The target is an ANTAR domain-containing protein from an unclassified Streptomyces, and the sequence here may represent just one domain.

Target sequence: MDRSRSTAPARGEAPASPGGAGPARRIGELRREARRLQEALVSHAVVDQATGVIITLGALRPDEGLEVLRSVSRRTGRALADVARLIVEWPSRDRLPDDVGPALRAALEEAGGG

The starting binder had two helices and 74 residues: MSKKEKKKKKELKKLILIYIYMVLFIIYKLRKIYKKIKELVGDNPTPEELEALEEVESYIKDAEELVEILIKLL

A model of the two together, with the target as the first chain:
Amino acid sequence: MDRSRSTAPARGEAPASPGGAGPARRIGELRREARRLQEALVSHAVVDQATGVIITLGALRPDEGLEVLRSVSRRTGRALADVARLIVEWPSRDRLPDDVGPALRAALEEAGGG
Amino acid sequence: MSKKEKKKKKELKKLILIYIYMVLFIIYKLRKIYKKIKELVGDNPTPEELEALEEVESYIKDAEELVEILIKLL
């Protein structure tokens, strides 16, 4: 008989499973909840920083800043967090990618011009 | 500093403050999760259970550091 599958469910359940299946499942659920909170924190941090930069540069209201960021994401096809990271780093790098700079100018004109 | 520039700085600080409150709320939730895991684990955690506790603790430390950075921007 082939024993190539240690992950296979075809074997009968061995008594090796821990007696604390309930606590292990609950710890797993709590761990996943913590990971979701951490992911939300990371995602919001860079987006919020970029929104603040955009608000300052464009003299915008706070709600307008996030929409500018979303517009750049749509225009470039880049993920929102990636665009945000580029904008946060822009003052220190003094450069934006060739697709992002024009998209940002267009989005700012759209927001300011109404 | 002009009146317009002072207004823009106040708006930026409001955004930073709102974000600080969000991060503090996330820290609160993470601490509750840590406590719940700690109660489930008991006195003699397995290596996997220790990893779970350490993972959540690292998230708390990262978030606390972020709060300190944000406060310095105010």
């Amino acid at each position: 008989m082939d024993r190539s599958r240690s992950t296979a469910p075809a074997r009968g359940e061995a008594p090796a499973s821990p007696g604390g299946a309930g606590p292990a499942r609950r710890i797993g659920e709590l761990r996943r909840e913590a990971r979701r909170l951490q992911e939300a924190l990371v995602s919001h941090a860079v987006v919020d920083q970029a929104t603040g930069v955009i608000i300052t540069l464009g003299a915008l209201r706070p709600d307008e800043g996030l929409e500018v960021l979303r517009s750049v994401s749509r225009r470039t096809g880049r993920a929102l967090a990636d665009v945000a990271r580029l904008i946060v780093e822009w003052p220190s790098r003094d450069r934006l990618p060739d697709d992002v700079g024009p998209a940002l100018r267009a989005a700012l004109e759209e927001a300011g011009g109404g | 500093m002009s009146k317009k520039e002072k207004k823009k700085k106040k708006e930026l600080k409001k955004l930073i403050l709102i974000y600080i409150y969000m991060v503090l709320f996330i820290i609160y939730k993470l601490r509750k999760i840590y406590k719940k895991i700690k109660e489930l684990v008991g006195d003699n955690p397995t290596p996997e259970e220790l990893e779970a506790l350490e993972e959540v603790e690292s998230y708390i430390k990262d978030a606390e550091e972020l709060v300190e950075i944000l406060i310095k921007l105010l």

The site was mostly a helical face of the target, where nonpolar I27, L30, A34, L37 and L41 lay among charged and polar residues, including R26, R31, R35, H44 and D48. All structures and binding effects described here are computed estimates that experiments would need to confirm.

Each variant was built from and compared with the reference, the best design up to that point. Substitutions always refer to the binder.

## Variant 1: L15Q, I33N, L40Q

In the binder's first helix, L15 grazed target D48, T51, G52 and I55, I33 packed against target L30, E33 and A34, and L40 met target R26 and I27. Replacing all three with amides was predicted to impair binding severely. No reliable pose emerged, perhaps because polar groups covered the nonpolar surface poorly.

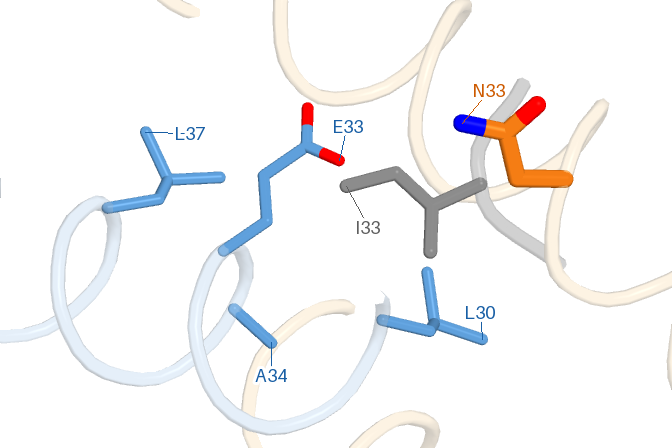
I33N is shown with target L30, E33, A34 and L37, with the old side chain gray, the new one orange and target residues blue. Throughout, dashed lines are the polar contacts of just the one model drawn; a bond that most other predictions lack is treated as absent in the text.

## Variant 2: K4L, I37W, D62Y

Binder K4 had no steady contact, I37 rested on target I27 and L30, and D62 brushed target Q38. The variant was predicted to diminish binding sharply, and its placement was uncertain. Tryptophan may have been too bulky at position 37, though it was not tested alone.

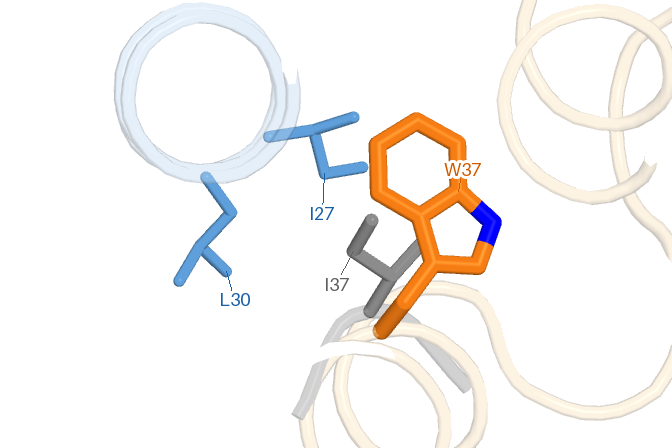
I37W is overlaid on the earlier pose, beside target I27 and L30.

## Variant 3: K36M

Binder K36 lay against target L30. Predicted binding was essentially unchanged with methionine. It kept the contact, suggesting that the packing did not need lysine's charge.

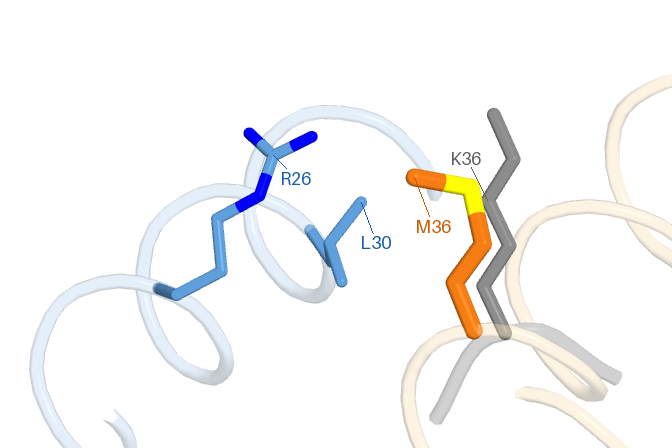
K36M is shown with target R26 and L30.

## Variant 4: I26E

Binder I26, midway along the first helix, packed against target L41. Glutamate here was predicted to impair binding. The binder could not be placed with confidence, plausibly because a carboxylate is costly to bury among nonpolar side chains.

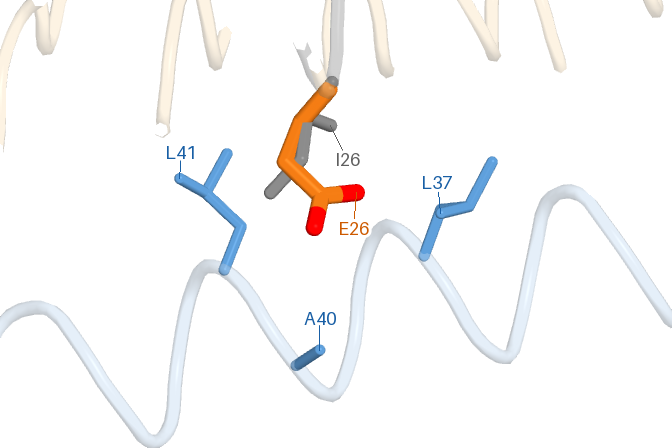
I26E is overlaid on the earlier pose, near target L37, A40 and L41.

## Variant 5: Y19I

Binder Y19 touched target H44, A45 and D48 and hydrogen-bonded to the A45 backbone. The substitution was predicted to leave binding about the same. Isoleucine retained only the packing on D48, so tyrosine's other contacts apparently brought little net benefit.

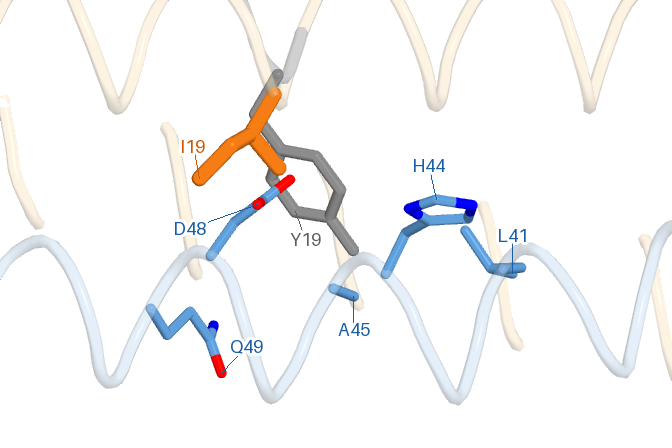
Y19I is shown with target L41, H44, A45, D48 and Q49.

## Variant 6: Y19S

The same tyrosine, lying against target H44, A45 and D48, now became serine. This was predicted to improve binding, and the variant became the reference. S19 hydrogen-bonded to target H44 and D48, and the pose shifted, bringing binder E11 and L15 onto target P62, although E11 also neared the like-charged target D63. A small hydroxyl-bearing side chain seemed to suit this polar spot better than tyrosine or isoleucine.

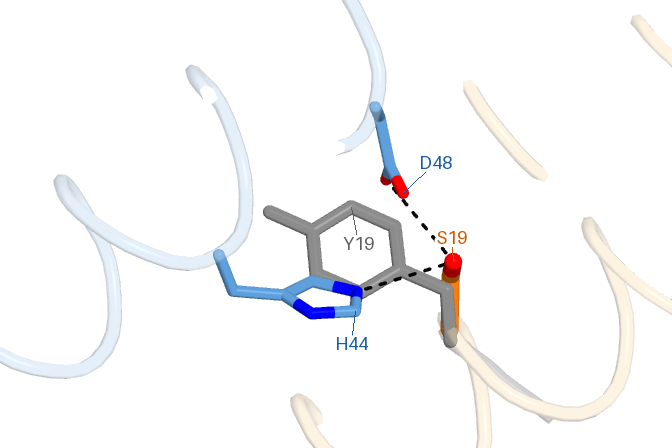
Y19S is shown with target H44 and D48, with the old binder overlaid on the new pose.

## Variant 7: E11L, E48G, E55P

Binder E11 touched target P62, while in the second helix E48 grazed target R31 and E55 formed salt bridges with target R31 and R35. Together the substitutions were predicted to diminish binding. None of the new residues made steady contact, and binder S19 lost its hydrogen bond to target H44. Glycine and proline may have destabilized the second helix.

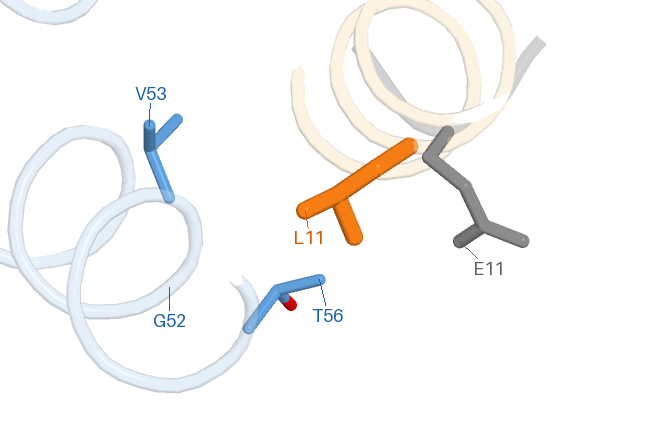
E11L is shown with target G52, V53 and T56, with the old binder overlaid on the new pose.

## Variant 8: L15F, K36E, L66Y

Binder L15, K36 and L66 packed against target P62, L30 and L41, respectively. The combination was predicted to boost binding greatly and became the reference.

F15 reached target T51 as well as P62. E36 kept the contact with target L30 and added a salt bridge to target R26, replacing a like charge with a complementary one. Y66 packed on target A45 and hydrogen-bonded to target D48, as its ring and hydroxyl allow. Any of these could have contributed.

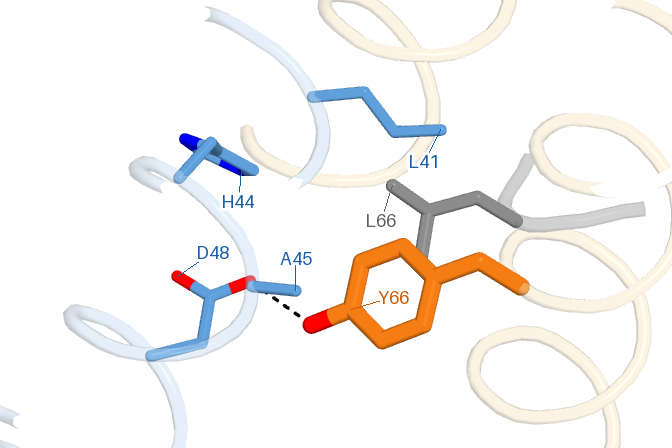
L66Y is shown with target L41, H44, A45 and D48.

## Variant 9: M22Y, V23T, A63G

Binder M22 lay on target H44, and V23 and A63 both met target L41. Little change in binding was predicted. Y22 and T23 kept their predecessors' partners, whereas G63 and binder I26 gave up packing on L41. Binder F15 gained contact with target D48, so small gains and losses may have canceled.

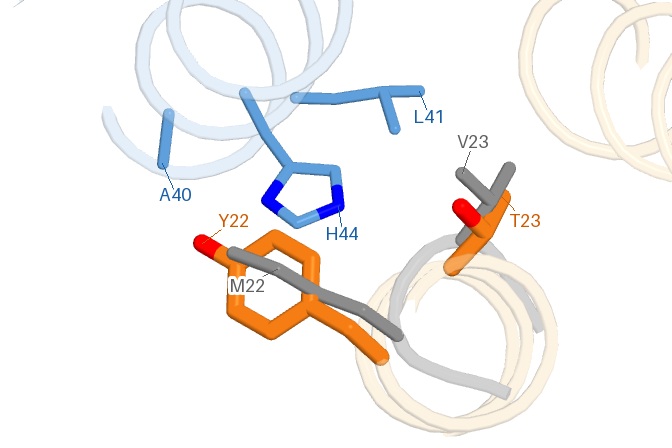
M22Y and V23T are shown with target A40, L41 and H44.

## Variant 10: K29L, V41F, E55M

Binder K29 packed on target L37, V41 skimmed target I27, and E55 paired with target R31 and R35. Predicted binding held roughly steady. Leucine kept the L37 contact, phenylalanine settled on I27, and methionine lay against R31. The salt bridges were either dispensable or offset by the added packing.

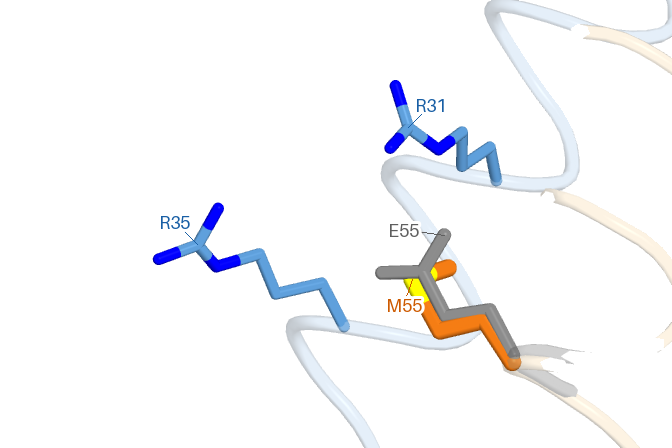
E55M is shown with target R31 and R35.

## Variant 11: S19Y, V23I, Y66A

Binder S19 hydrogen-bonded to target H44 and D48, V23 touched target L41, and Y66 engaged target A45 and D48. These substitutions were predicted to impair binding markedly. Isoleucine still met L41, but Y19 merely packed on D48, A66 scarcely reached the target, and binder F15 left target P62. Losing the hydrogen bonds from both positions 19 and 66 was a likely cause.

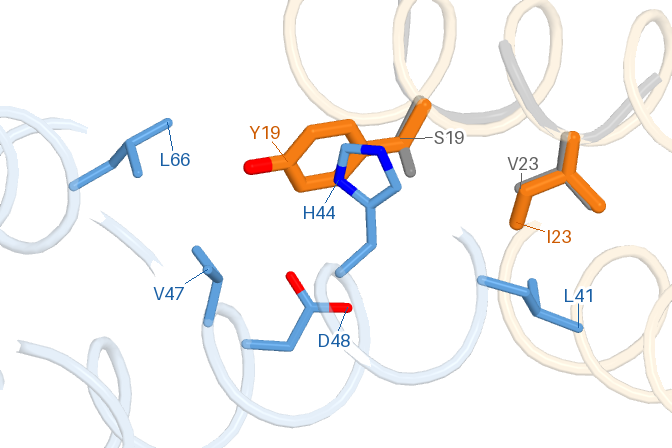
S19Y and V23I are shown with target L41, H44, V47, D48 and L66, with the old binder overlaid on the new pose.

## Variant 12: F15G

Binder F15 rested on target T51 and P62. Removing its side chain was predicted to diminish binding. Glycine made no lasting contact, which suggested that the ring's packing mattered, though glycine can also weaken a helix.

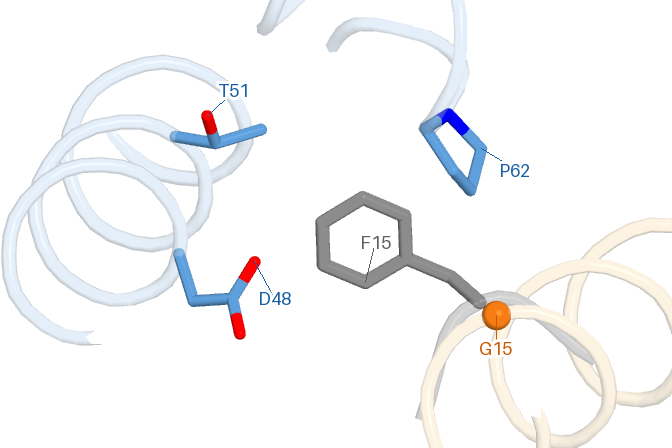
F15G is shown with target D48, T51 and P62.

## Variant 13: Y59F

Binder Y59, in the second helix, lay across target A34, R35 and Q38. Deleting its hydroxyl had no appreciable predicted effect on binding. Phenylalanine kept the same partners, so the ring appeared sufficient.

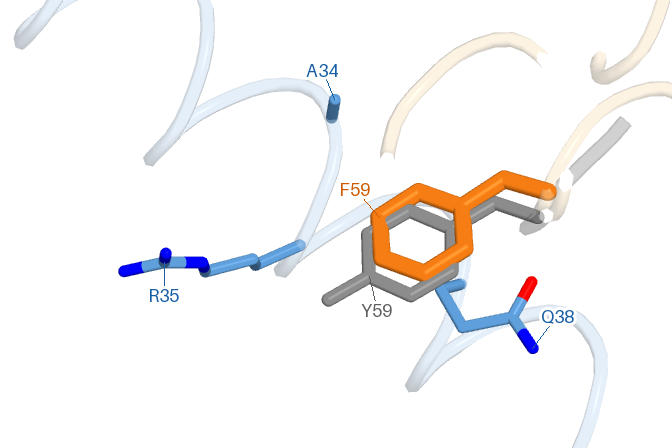
Y59F is shown with target A34, R35 and Q38.

## Variant 14: E11D, M22F, Y59F

Binder E11 touched target P62, M22 met target H44, and Y59 covered target A34, R35 and Q38. This set was predicted to improve binding and was carried forward as the reference. D11 formed a salt bridge with target R61, and F22 spanned target A40 and H44, although binder I26 lost contact with target L41. F59 kept its partners and had been neutral alone, so the gain probably came from position 11, position 22 or both.

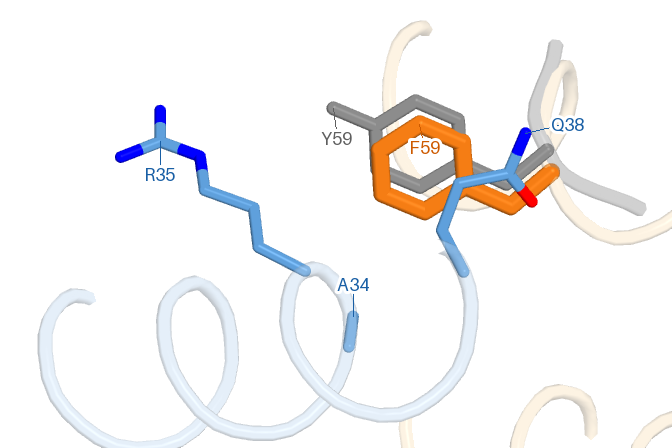
Y59F is shown in this variant beside target A34, R35 and Q38.

## Variant 15: F22Y, I33L, V41I

Binder F22 packed on target A40 and H44, I33 on target L30, E33 and A34, and V41 only lightly on target I27. The predictions showed binding largely unaltered. Tyrosine kept H44 but not A40, and the other contacts persisted, as might be expected of such conservative changes.

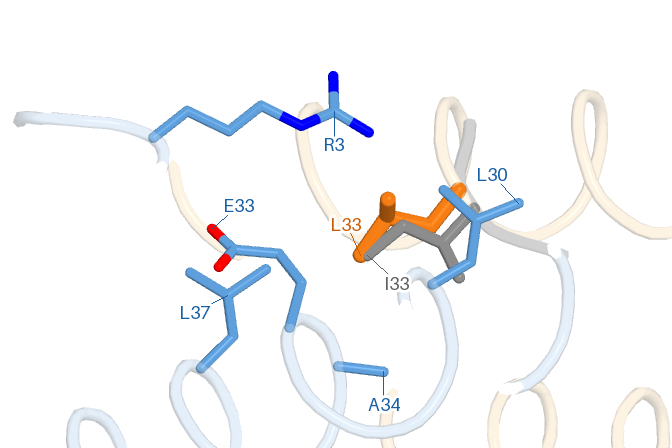
I33L is shown with target R3, L30, E33, A34 and L37.

## Variant 16: I37L, L50K, Y66A

Binder I37 sat against target I27 and L30, L50 had no steady contact, and Y66 met target A45 and D48. Binding was predicted to diminish substantially. Leucine preserved the packing at position 37 and K50 stayed clear of the target, but alanine lost tyrosine's contacts, and the salt bridge from binder D11 to target R61 disappeared. Y66A, shared with variant 11, was the likeliest cause, though neither variant isolated it.

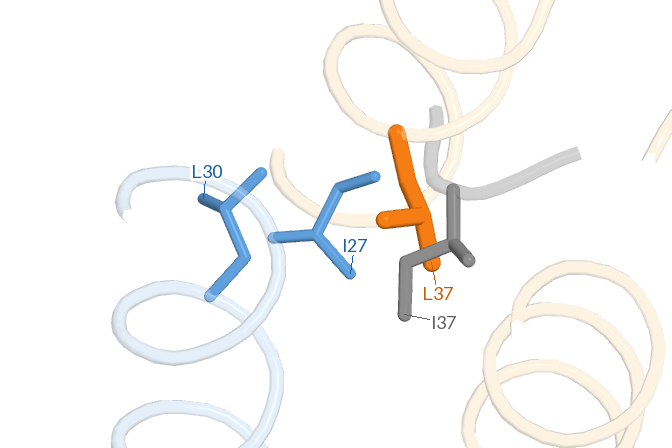
I37L is shown with target I27 and L30.

## Variant 17: K29V, V41W, E55W

Binder K29 lay on target L37, V41 brushed target I27, and E55 bridged target R31 and R35. The trio was predicted to impair binding heavily, leaving no dependable pose. Since variant 10 tolerated other nonpolar residues at all three positions, tryptophan's bulk or valine's weak helix preference may have been responsible.

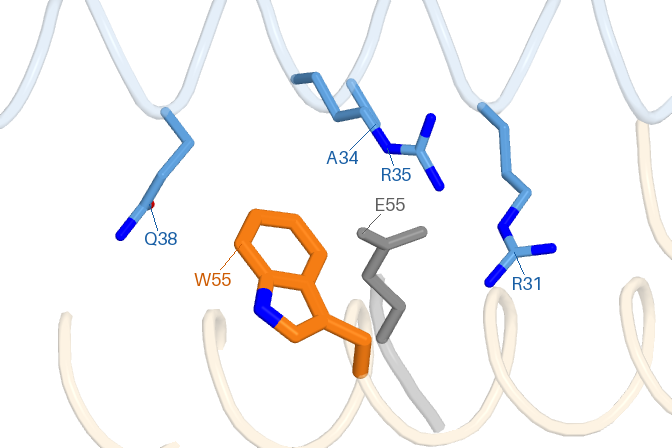
E55W is overlaid on the earlier pose, near target R31, A34, R35 and Q38.

## Variant 18: D11R, F22A, K29L

Binder D11 paired with target R61, F22 covered target A40 and H44, and K29 touched target L37. The changes were predicted to diminish binding. R11 placed a positive charge beside R61, and A22 hardly reached H44, while leucine kept the L37 contact. Repulsion and lost ring packing probably outweighed the contacts that binder I26 gained with target A40 and L41.

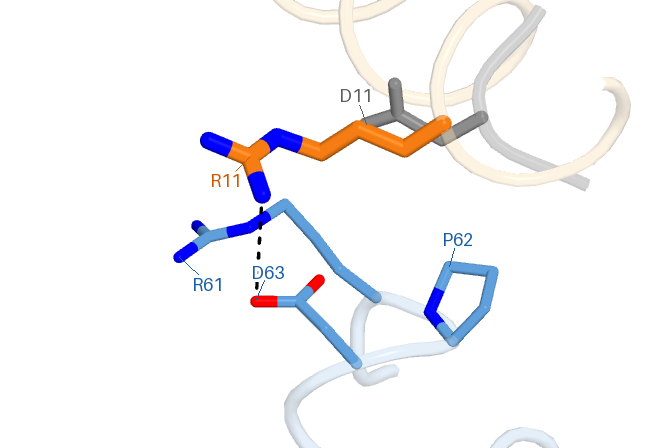
D11R is shown with target R61, P62 and D63.

## Variant 19: D11V, D62L, A63I

Binder D11 formed its salt bridge with target R61, D62 hydrogen-bonded to target Q38, and A63 packed on target L41. Making all three aliphatic and hydrophobic was predicted to impair binding strongly. Isoleucine still touched L41, but V11 and L62 had no steady partners, and binder F15 traded target P62 for D48. The loss of both polar interactions offered a plausible explanation.

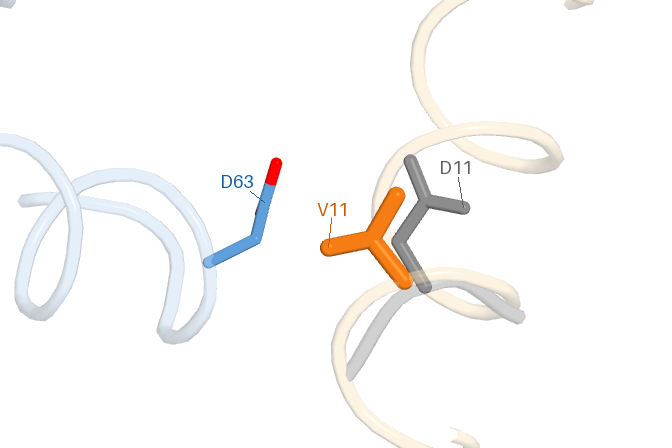
D11V is shown with target D63, with the old binder overlaid on the new pose.

## The resulting design

Variant 14 was the best overall, carrying E11D, L15F, Y19S, M22F, K36E, Y59F and L66Y. It had a confidently modelled interface and was predicted to bind far better than the starting design.

Final sequence: MSKKEKKKKKDLKKFILISIYFVLFIIYKLRKIYKEIKELVGDNPTPEELEALEEVESFIKDAEEYVEILIKLL

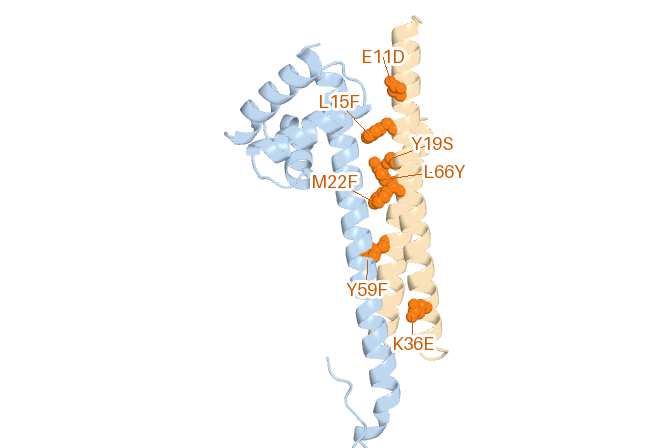
The whole final complex is shown with the target pale blue, the binder pale orange and side chains that differ from the start as orange spheres.

## What the predictions favored

Along the target's nonpolar strip from I27 to L41, the predictions favored medium-sized hydrophobic side chains, supplied by binder V23, I26, L30, I33, I37 and L40. Aromatic rings suited binder position 15 against target T51 and P62, position 22 against target A40 and H44, and position 59 against target A34, R35 and Q38.

Around target H44 and D48, the favored arrangement was a small hydrogen-bonding serine at binder position 19, with tyrosine at 66 also reaching D48. Acidic binder residues at 11 and 36 complemented target R61 and R26, and binder D62 hydrogen-bonded to target Q38, though none was tested alone. Binder positions 29, 41 and 55 tolerated some variation.

The predictions argued most directly against glutamate at binder position 26 and glycine at 15. With less certainty, because the substitutions came in groups, they also disfavored amides along the nonpolar strip, tryptophan at 37, 41 or 55, glycine or proline at 48 and 55, a positive charge facing target R61, and trimming the ring at 22 or 66 to alanine.